Minibinder recognition of a thioredoxin-like fold protein

The target is a thioredoxin-like fold domain-containing protein from Paenibacillaceae.

Target sequence: MLIEVVTAGPGCSICEKALKAVSQVALEYPQIETQELHVVDQFERLQELGIFSAGAILINRKVEFTSLPSLSKLRERVQDLLNT

Starting binder sequence: SKNEEAVRVFAGVADRTLAEIDRLKAAGAPTDIGEIPYLREQHKFHLDVADQFIAKYEAEQAALNN

Computed backbone of the complex, before any changes:
Amino acid sequence: MLIEVVTAGPGCSICEKALKAVSQVALEYPQIETQELHVVDQFERLQELGIFSAGAILINRKVEFTSLPSLSKLRERVQDLLNT
Amino acid sequence: SKNEEAVRVFAGVADRTLAEIDRLKAAGAPTDIGEIPYLREQHKFHLDVADQFIAKYEAEQAALNN
Repeated sequence: MLIEVVTAGPGCSICEKALKAVSQVALEYPQIETQELHVVDQFERLQELGIFSAGAILINRKVEFTSLPSLSKLRERVQDLLNT
Repeated sequence: SKNEEAVRVFAGVADRTLAEIDRLKAAGAPTDIGEIPYLREQHKFHLDVADQFIAKYEAEQAALNN
């Protein structure tokens, strides 16, 4: 499972909160890989997806959250996707 | 150029985010908790991204003039 977080470098509070939540869930499941999607490096992909929000979360290359979820909502969605 | 297009895209997103903040203020939404503070952080992110692409565009133009 790949979880990607939309960022643009340091100083983004929403991005930091999203990365922290994703990191906590990734500790619970060893099959989870995490990556940052830097907007400047990934502009064309993000434009195709229609995603411009700080801290947006993609799971298995699909948009799952465009606003910051609670840790429990993130964990619930990850568990659901791992069971399908 | 791709950098110039990206500046236009993120300037547009920033304008729409600011317009949404203004709409929520006009509707009486609180300015110190909830959606408005969140959208202000998103607006800052959009401007920061646009600034990064402006810097790349300016570097691109400088290279063409040398």

All structures here are models, and every effect on binding is computed from them rather than measured.

The first mutant carries R40I and Q42E, both in the binder's second helix, and the predicted verdict is a gain over the starting design. Position 40 makes no lasting contact with the target as either residue. E42, like the glutamine before it, rests against target I14, S53 and A54 and hydrogen-bonds to the A54 backbone. The difference appears a turn away, where binder Y38 gains packing and a backbone hydrogen bond with target L68. This may account for the gain, though neither edit is tested alone. The mutant becomes the template, the design on which further edits are made.

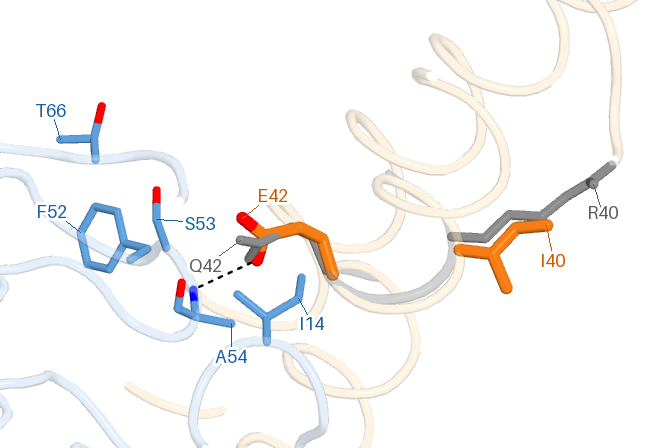
Q42E and R40I, with old side chains in gray, new ones in orange, and target I14, F52, S53, A54 and T66 in blue. Here and below, any dashes link polar atoms that lie close in one sampled model; the discussion ignores those that don't recur across predictions.

In terms of predicted binding, E41I is a large step backward from the template. In the second helix, E41 touches target I14 and hydrogen-bonds to target S13. Isoleucine keeps the I14 contact but has no polar group to offer the serine. The lost bond may contribute, as may the poorer fit of a β-branched side chain in a helix. The template keeps E41.

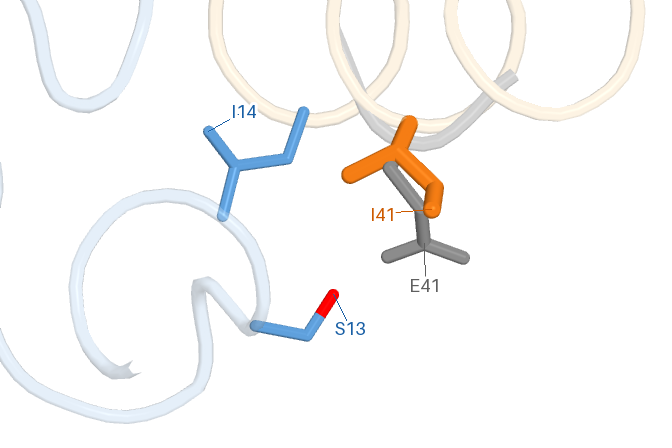
E41I beside target S13 and I14.

Following Y38N, the binder is expected to hold the target far less tightly. The tyrosine, also in the second helix, lies against target I14 and L68 and bonds to the L68 backbone. Asparagine only grazes I14, and the bond from binder E41 to target S13 disappears as well. A short amide apparently replaces neither the ring's surface nor the hydroxyl's reach, and Y38 stays.

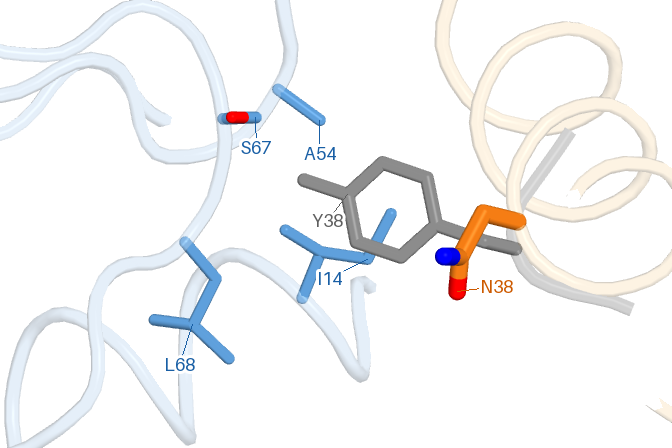
Y38N with target I14, A54, S67 and L68.

For F10M, in the first helix, the computed verdict is a gain. Phenylalanine meets target V39, F43 and F52, whereas methionine meets only the two aromatic residues. Elsewhere, binder K2 stops packing against target E44, and binder E5 and E41 lose their hydrogen bonds to target Q47 and S13. These losses do not explain an improvement, although a flexible thioether may settle against the target's rings more easily than a rigid phenyl group does. F10M joins R40I and Q42E in the template.

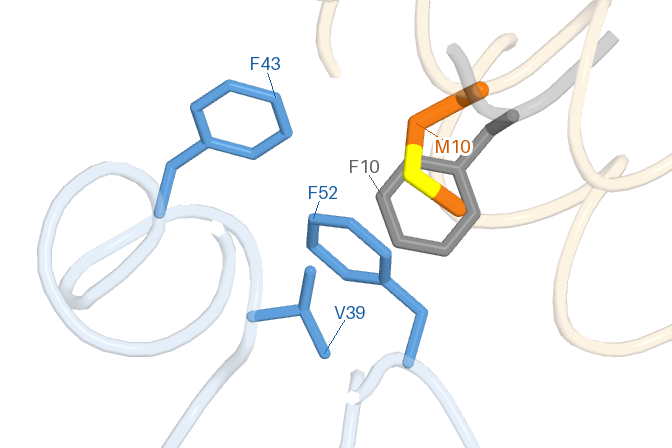
F10M with target V39, F43 and F52.

In modelled binding, V49Y with K56W falls far behind the template. The original residues, both in the second helix, touch adjacent target valines: V49 meets V39, and K56 meets V40. The mutant cannot be placed reliably on the target, so its contacts are unknown. Two bulky rings may be more than this surface accommodates, but the blame cannot be divided between them. Neither edit is kept.

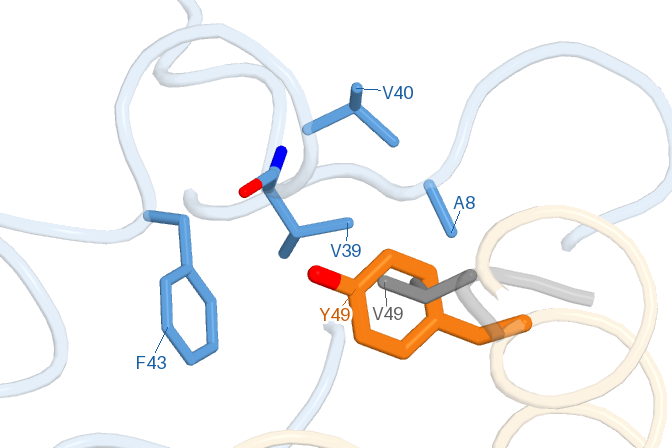
V49Y with target A8, V39, V40 and F43.

With K2F and Q52M, the binder is predicted to bind less tightly. At the start of the first helix, K2 forms a salt bridge with target E44, which phenylalanine exchanges for packing against target F43 and E44. In the second helix, Q52 touches target V40 and hydrogen-bonds to the backbone of target A8; methionine touches both but lacks the bond. Binder K56 also leaves V40. Each edit trades a polar interaction for nonpolar contact, so either could be responsible, and both are dropped.

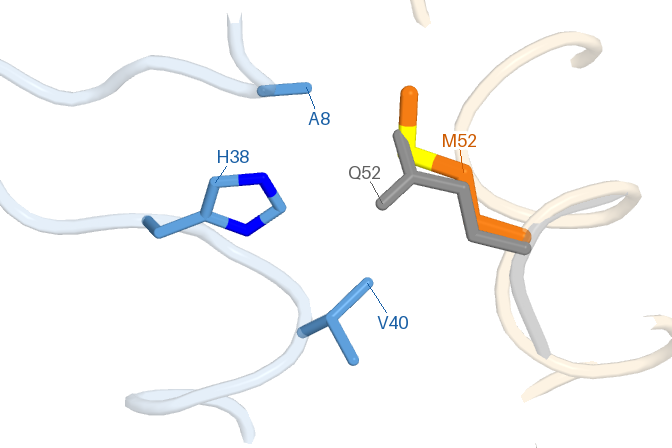
Q52M near target A8, H38 and V40.

V9N and F53Y together return a large predicted loss. In the first helix, V9 sits against target F43 and F52, while the polar asparagine retains only F52. In the second, tyrosine preserves the contacts of F53 with target V40 and F43, adding packing and a backbone hydrogen bond at target V39. Other contacts shift in both directions, with binder M10 losing target F43 and binder A6 gaining target Q47, for example. Poorer coverage of F43 is a plausible cost, but this pair cannot separate the two edits. The template stands.

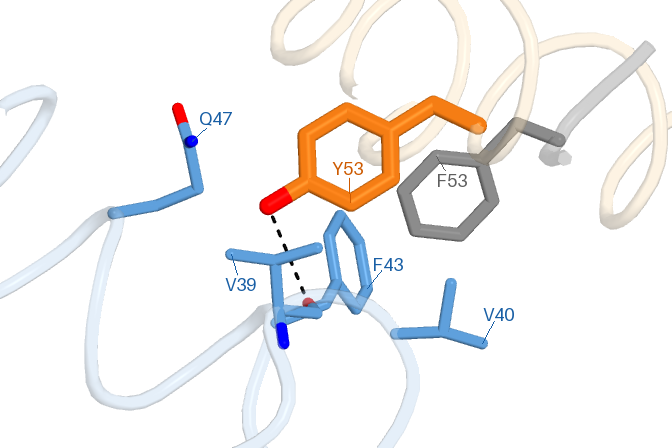
F53Y among target V39, V40, F43 and Q47.

For predicted binding, Q52T is a step backward. Threonine still touches target V40, but the hydrogen bond to the target A8 backbone is gone. The same bond is missing with methionine, which suggests that this position needs both length and a polar tip. Glutamine supplies both and is retained.

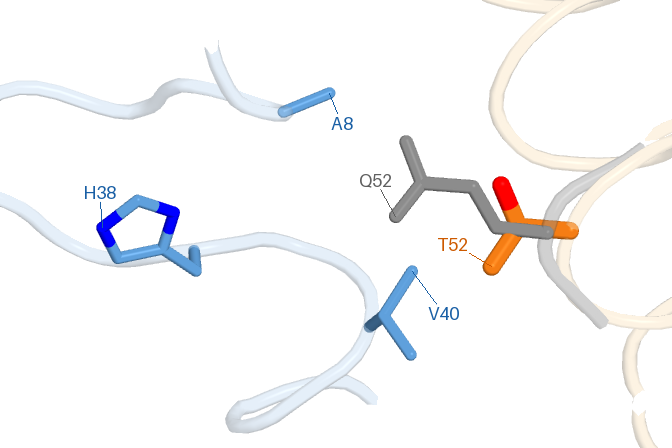
Q52T near target A8, H38 and V40.

After V9I, the binder is expected to bind about as tightly as the template. Isoleucine contacts target F43 and F52 just as valine does. Both side chains are nonpolar and β-branched, and the extra carbon finds no new partner. With no clear advantage to the edit, V9 remains.

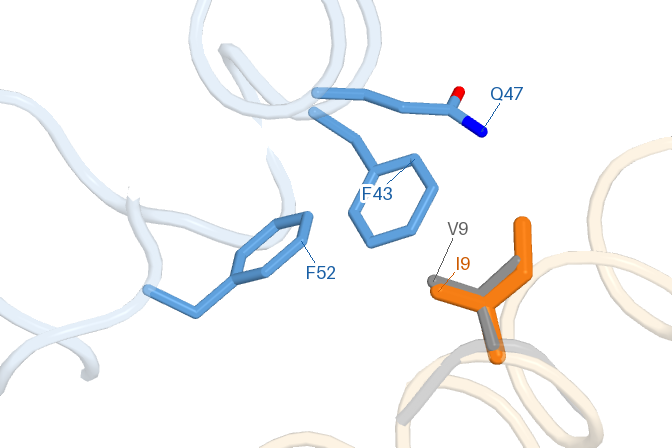
V9I beside target F43, Q47 and F52.

The computed verdict on E42R is a loss. Glutamate fits against target I14, S53 and A54 and bonds to the A54 backbone, whereas arginine makes only a hydrogen bond to S53. Binder Y38 also loses its packing with target S67 and L68. The longer, positively charged side chain seems unable to occupy the same niche and may unsettle the nearby tyrosine. E42 stays.

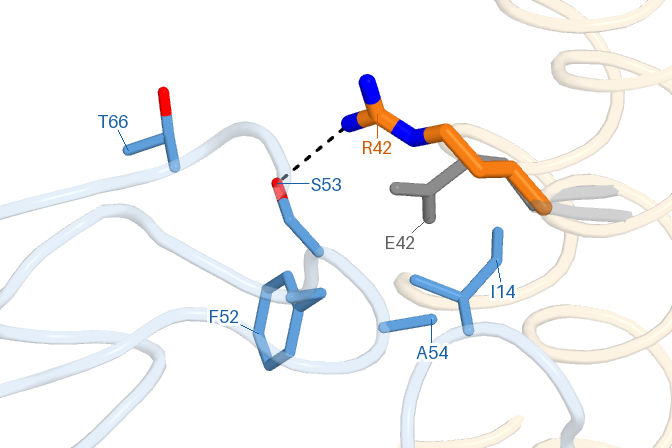
E42R with target I14, F52, S53, A54 and T66.

In terms of predicted binding, E41L with H46Y is neither a gain nor a loss. Leucine touches target I14, as E41 does in the present template. Further along the second helix, tyrosine gives up the hydrogen bond from H46 to the target F52 backbone and instead leans on target F52 and S53. The new packing may compensate for the bond, or the two edits may offset each other. Neither is carried forward.

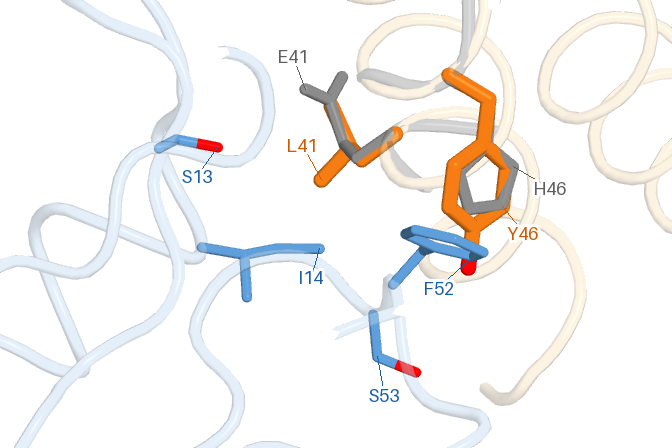
E41L and H46Y with target S13, I14, F52 and S53.

Following H46W, the modelled binder holds the target much less tightly. Tryptophan also forfeits the bond to the target F52 backbone, while contacting target V39, F52 and S53. Binder E42 comes away from target I14 and binder K56 from target V40, although binder E41 regains its bond to target S13. Since the tyrosine-containing mutant tolerates losing the histidine's bond, the bulk of the indole is the likelier problem. The template keeps H46.

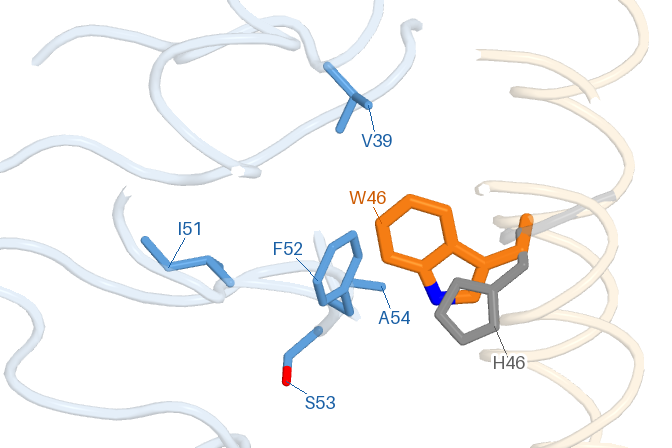
H46W among target V39, I51, F52, S53 and A54.

For T17A with E42Q, the prediction is a loss. Position 17, in the first helix, has no stable target contact before or after, and the restored glutamine makes the same contacts as E42. Binder Y38, however, loses the packing and hydrogen bond with target L68 that it gained in the first mutant. This symmetry suggests that glutamate at 42 helps to position the tyrosine, though an effect of T17A cannot be excluded. Both edits are set aside.

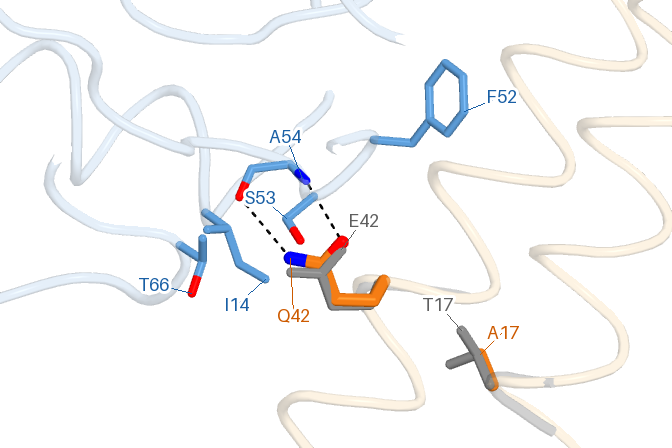
E42Q and T17A with target I14, F52, S53, A54 and T66.

On its own, F53Y is a large step backward in predicted binding. The ring still lies against target V40 and F43, and the hydroxyl adds a hydrogen bond to the V40 backbone, so the contacts do not explain the result. Burying the hydroxyl may cost more in lost hydration than the bond repays. This edit could also suffice to explain the earlier loss alongside V9N. F53 is retained.

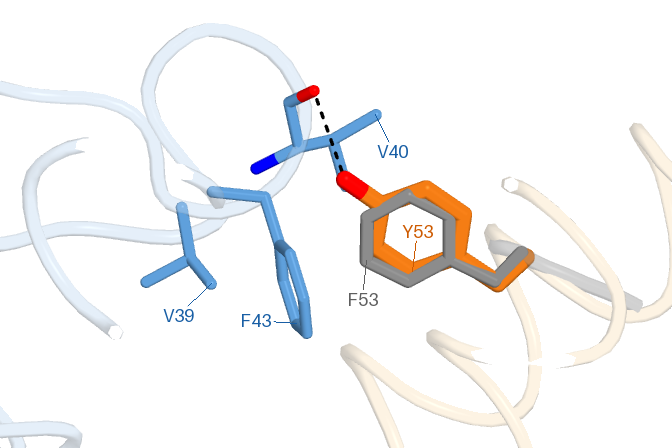
F53Y beside target V39, V40 and F43.

With F45L and Q52M, the binder is expected to bind far more weakly. From the second helix, F45 reaches into a site formed by target T7, A8, C12, C15, V39 and A54, of which leucine touches only A8 and A54. M52 keeps target V40 but loses the bond to the A8 backbone, and binder E42 slips away from target I14. Underfilling the largely nonpolar F45 site probably matters, although its share cannot be separated from that of Q52M. The template is unchanged.

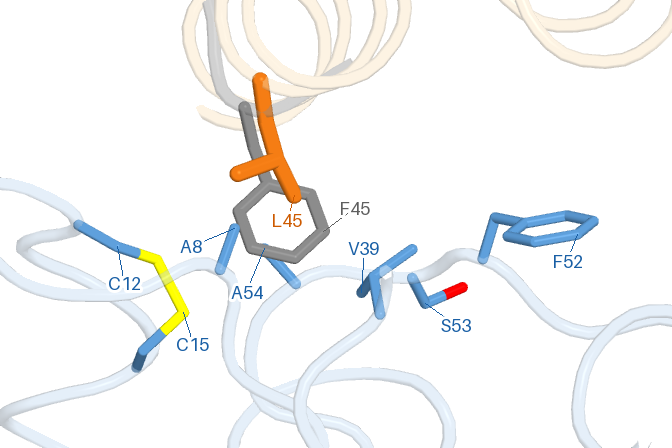
F45L with target A8, C12, C15, V39, F52, S53 and A54.

The computed verdict on V9L with Q52H is a large loss. Leucine keeps the valine's contacts with target F43 and F52 and extends to target Q47. Histidine stays against target V40 but, like methionine and threonine, misses the bond to the target A8 backbone. That fits a preference for glutamine, though the contacts leave the size of the loss unexplained and leucine may contribute. Neither edit is adopted.

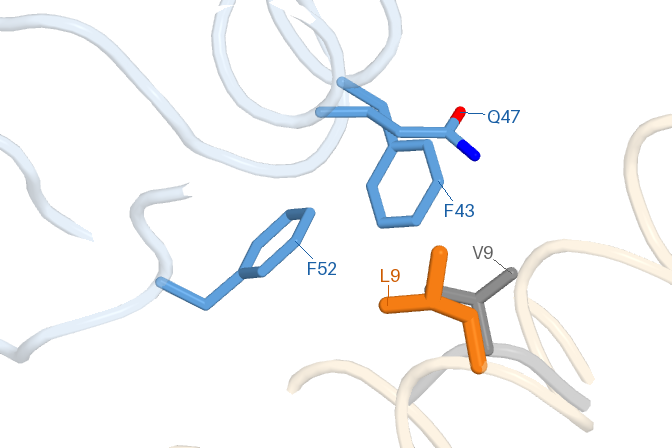
V9L beside target F43, Q47 and F52.

In modelled binding, M10Y with E42A is a major setback. Tyrosine adds target V39 to the methionine's partners, F43 and F52, recreating the contacts of the less favored starting phenylalanine. Alanine merely brushes target I14 and loses target S53 and A54, including the backbone bond. Binder Y38 no longer packs against target L68. Binder K2 and E41 recover contacts with target E44 and S13, but these apparently do not offset the emptied site at 42, the ring at 10, or both. The edits are discarded.

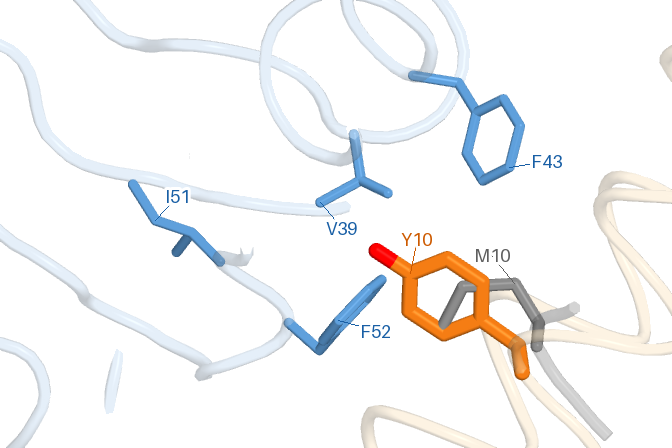
M10Y among target V39, F43, I51 and F52.

Following M10L, the binder is predicted to bind less tightly. Methionine spans target F43 and F52, whereas leucine reaches only F43. Binder K56 also loses target V40, while binder Q52 gains a hydrogen bond to target H38. Phenylalanine touches both rings and is still less favored, so methionine's advantage may lie in combining reach with flexibility. M10 stays.

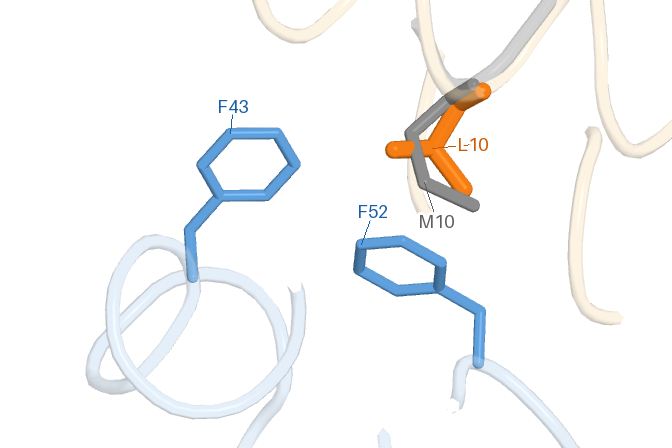
M10L beside target F43 and F52.

The best design overall is the template carrying F10M, R40I and Q42E. It is predicted to bind far better than the starting design, and its interface is modelled with confidence.

Final binder sequence: SKNEEAVRVMAGVADRTLAEIDRLKAAGAPTDIGEIPYLIEEHKFHLDVADQFIAKYEAEQAALNN

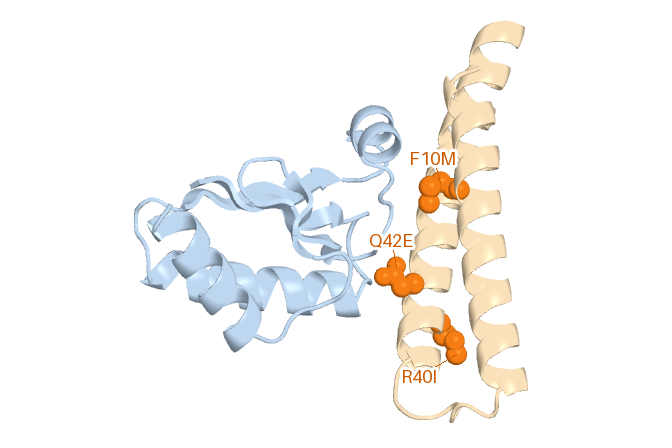
The final complex, with the target in pale blue, the binder in pale orange, and the F10M, R40I and Q42E side chains as orange spheres.

The predictions favor a binder that covers this target's nonpolar surface with closely sized side chains and hydrogen-bonds to its exposed backbone. The second helix carries most of the interface. It is best served by phenylalanine at 45, in the site around target C12 and C15, and by phenylalanine rather than tyrosine at 53, against target V40 and F43. The first helix covers target F43 and F52, with flexible methionine preferred at 10 and either valine or isoleucine at 9.

The favored backbone bonds run from binder Y38 to target L68, from binder E42 to target A54, and from binder Q52 to target A8. Binder H46 supplies another, to target F52, although tyrosine at 46 is tolerated together with leucine at 41. I40 comes along with E42 and has no demonstrated role of its own.

The predictions disfavor a short side chain at 38, isoleucine at 41, arginine at 42, tryptophan at 46, leucine at 10, and replacements at 52 that lose the backbone bond. Evidence from paired edits also cautions against shrinking 42 or 45 and against placing large rings at both 49 and 56. Added contacts alone are a poor guide on this surface, where a mutant can gain a hydrogen bond or a packing partner and still be predicted to bind much more weakly.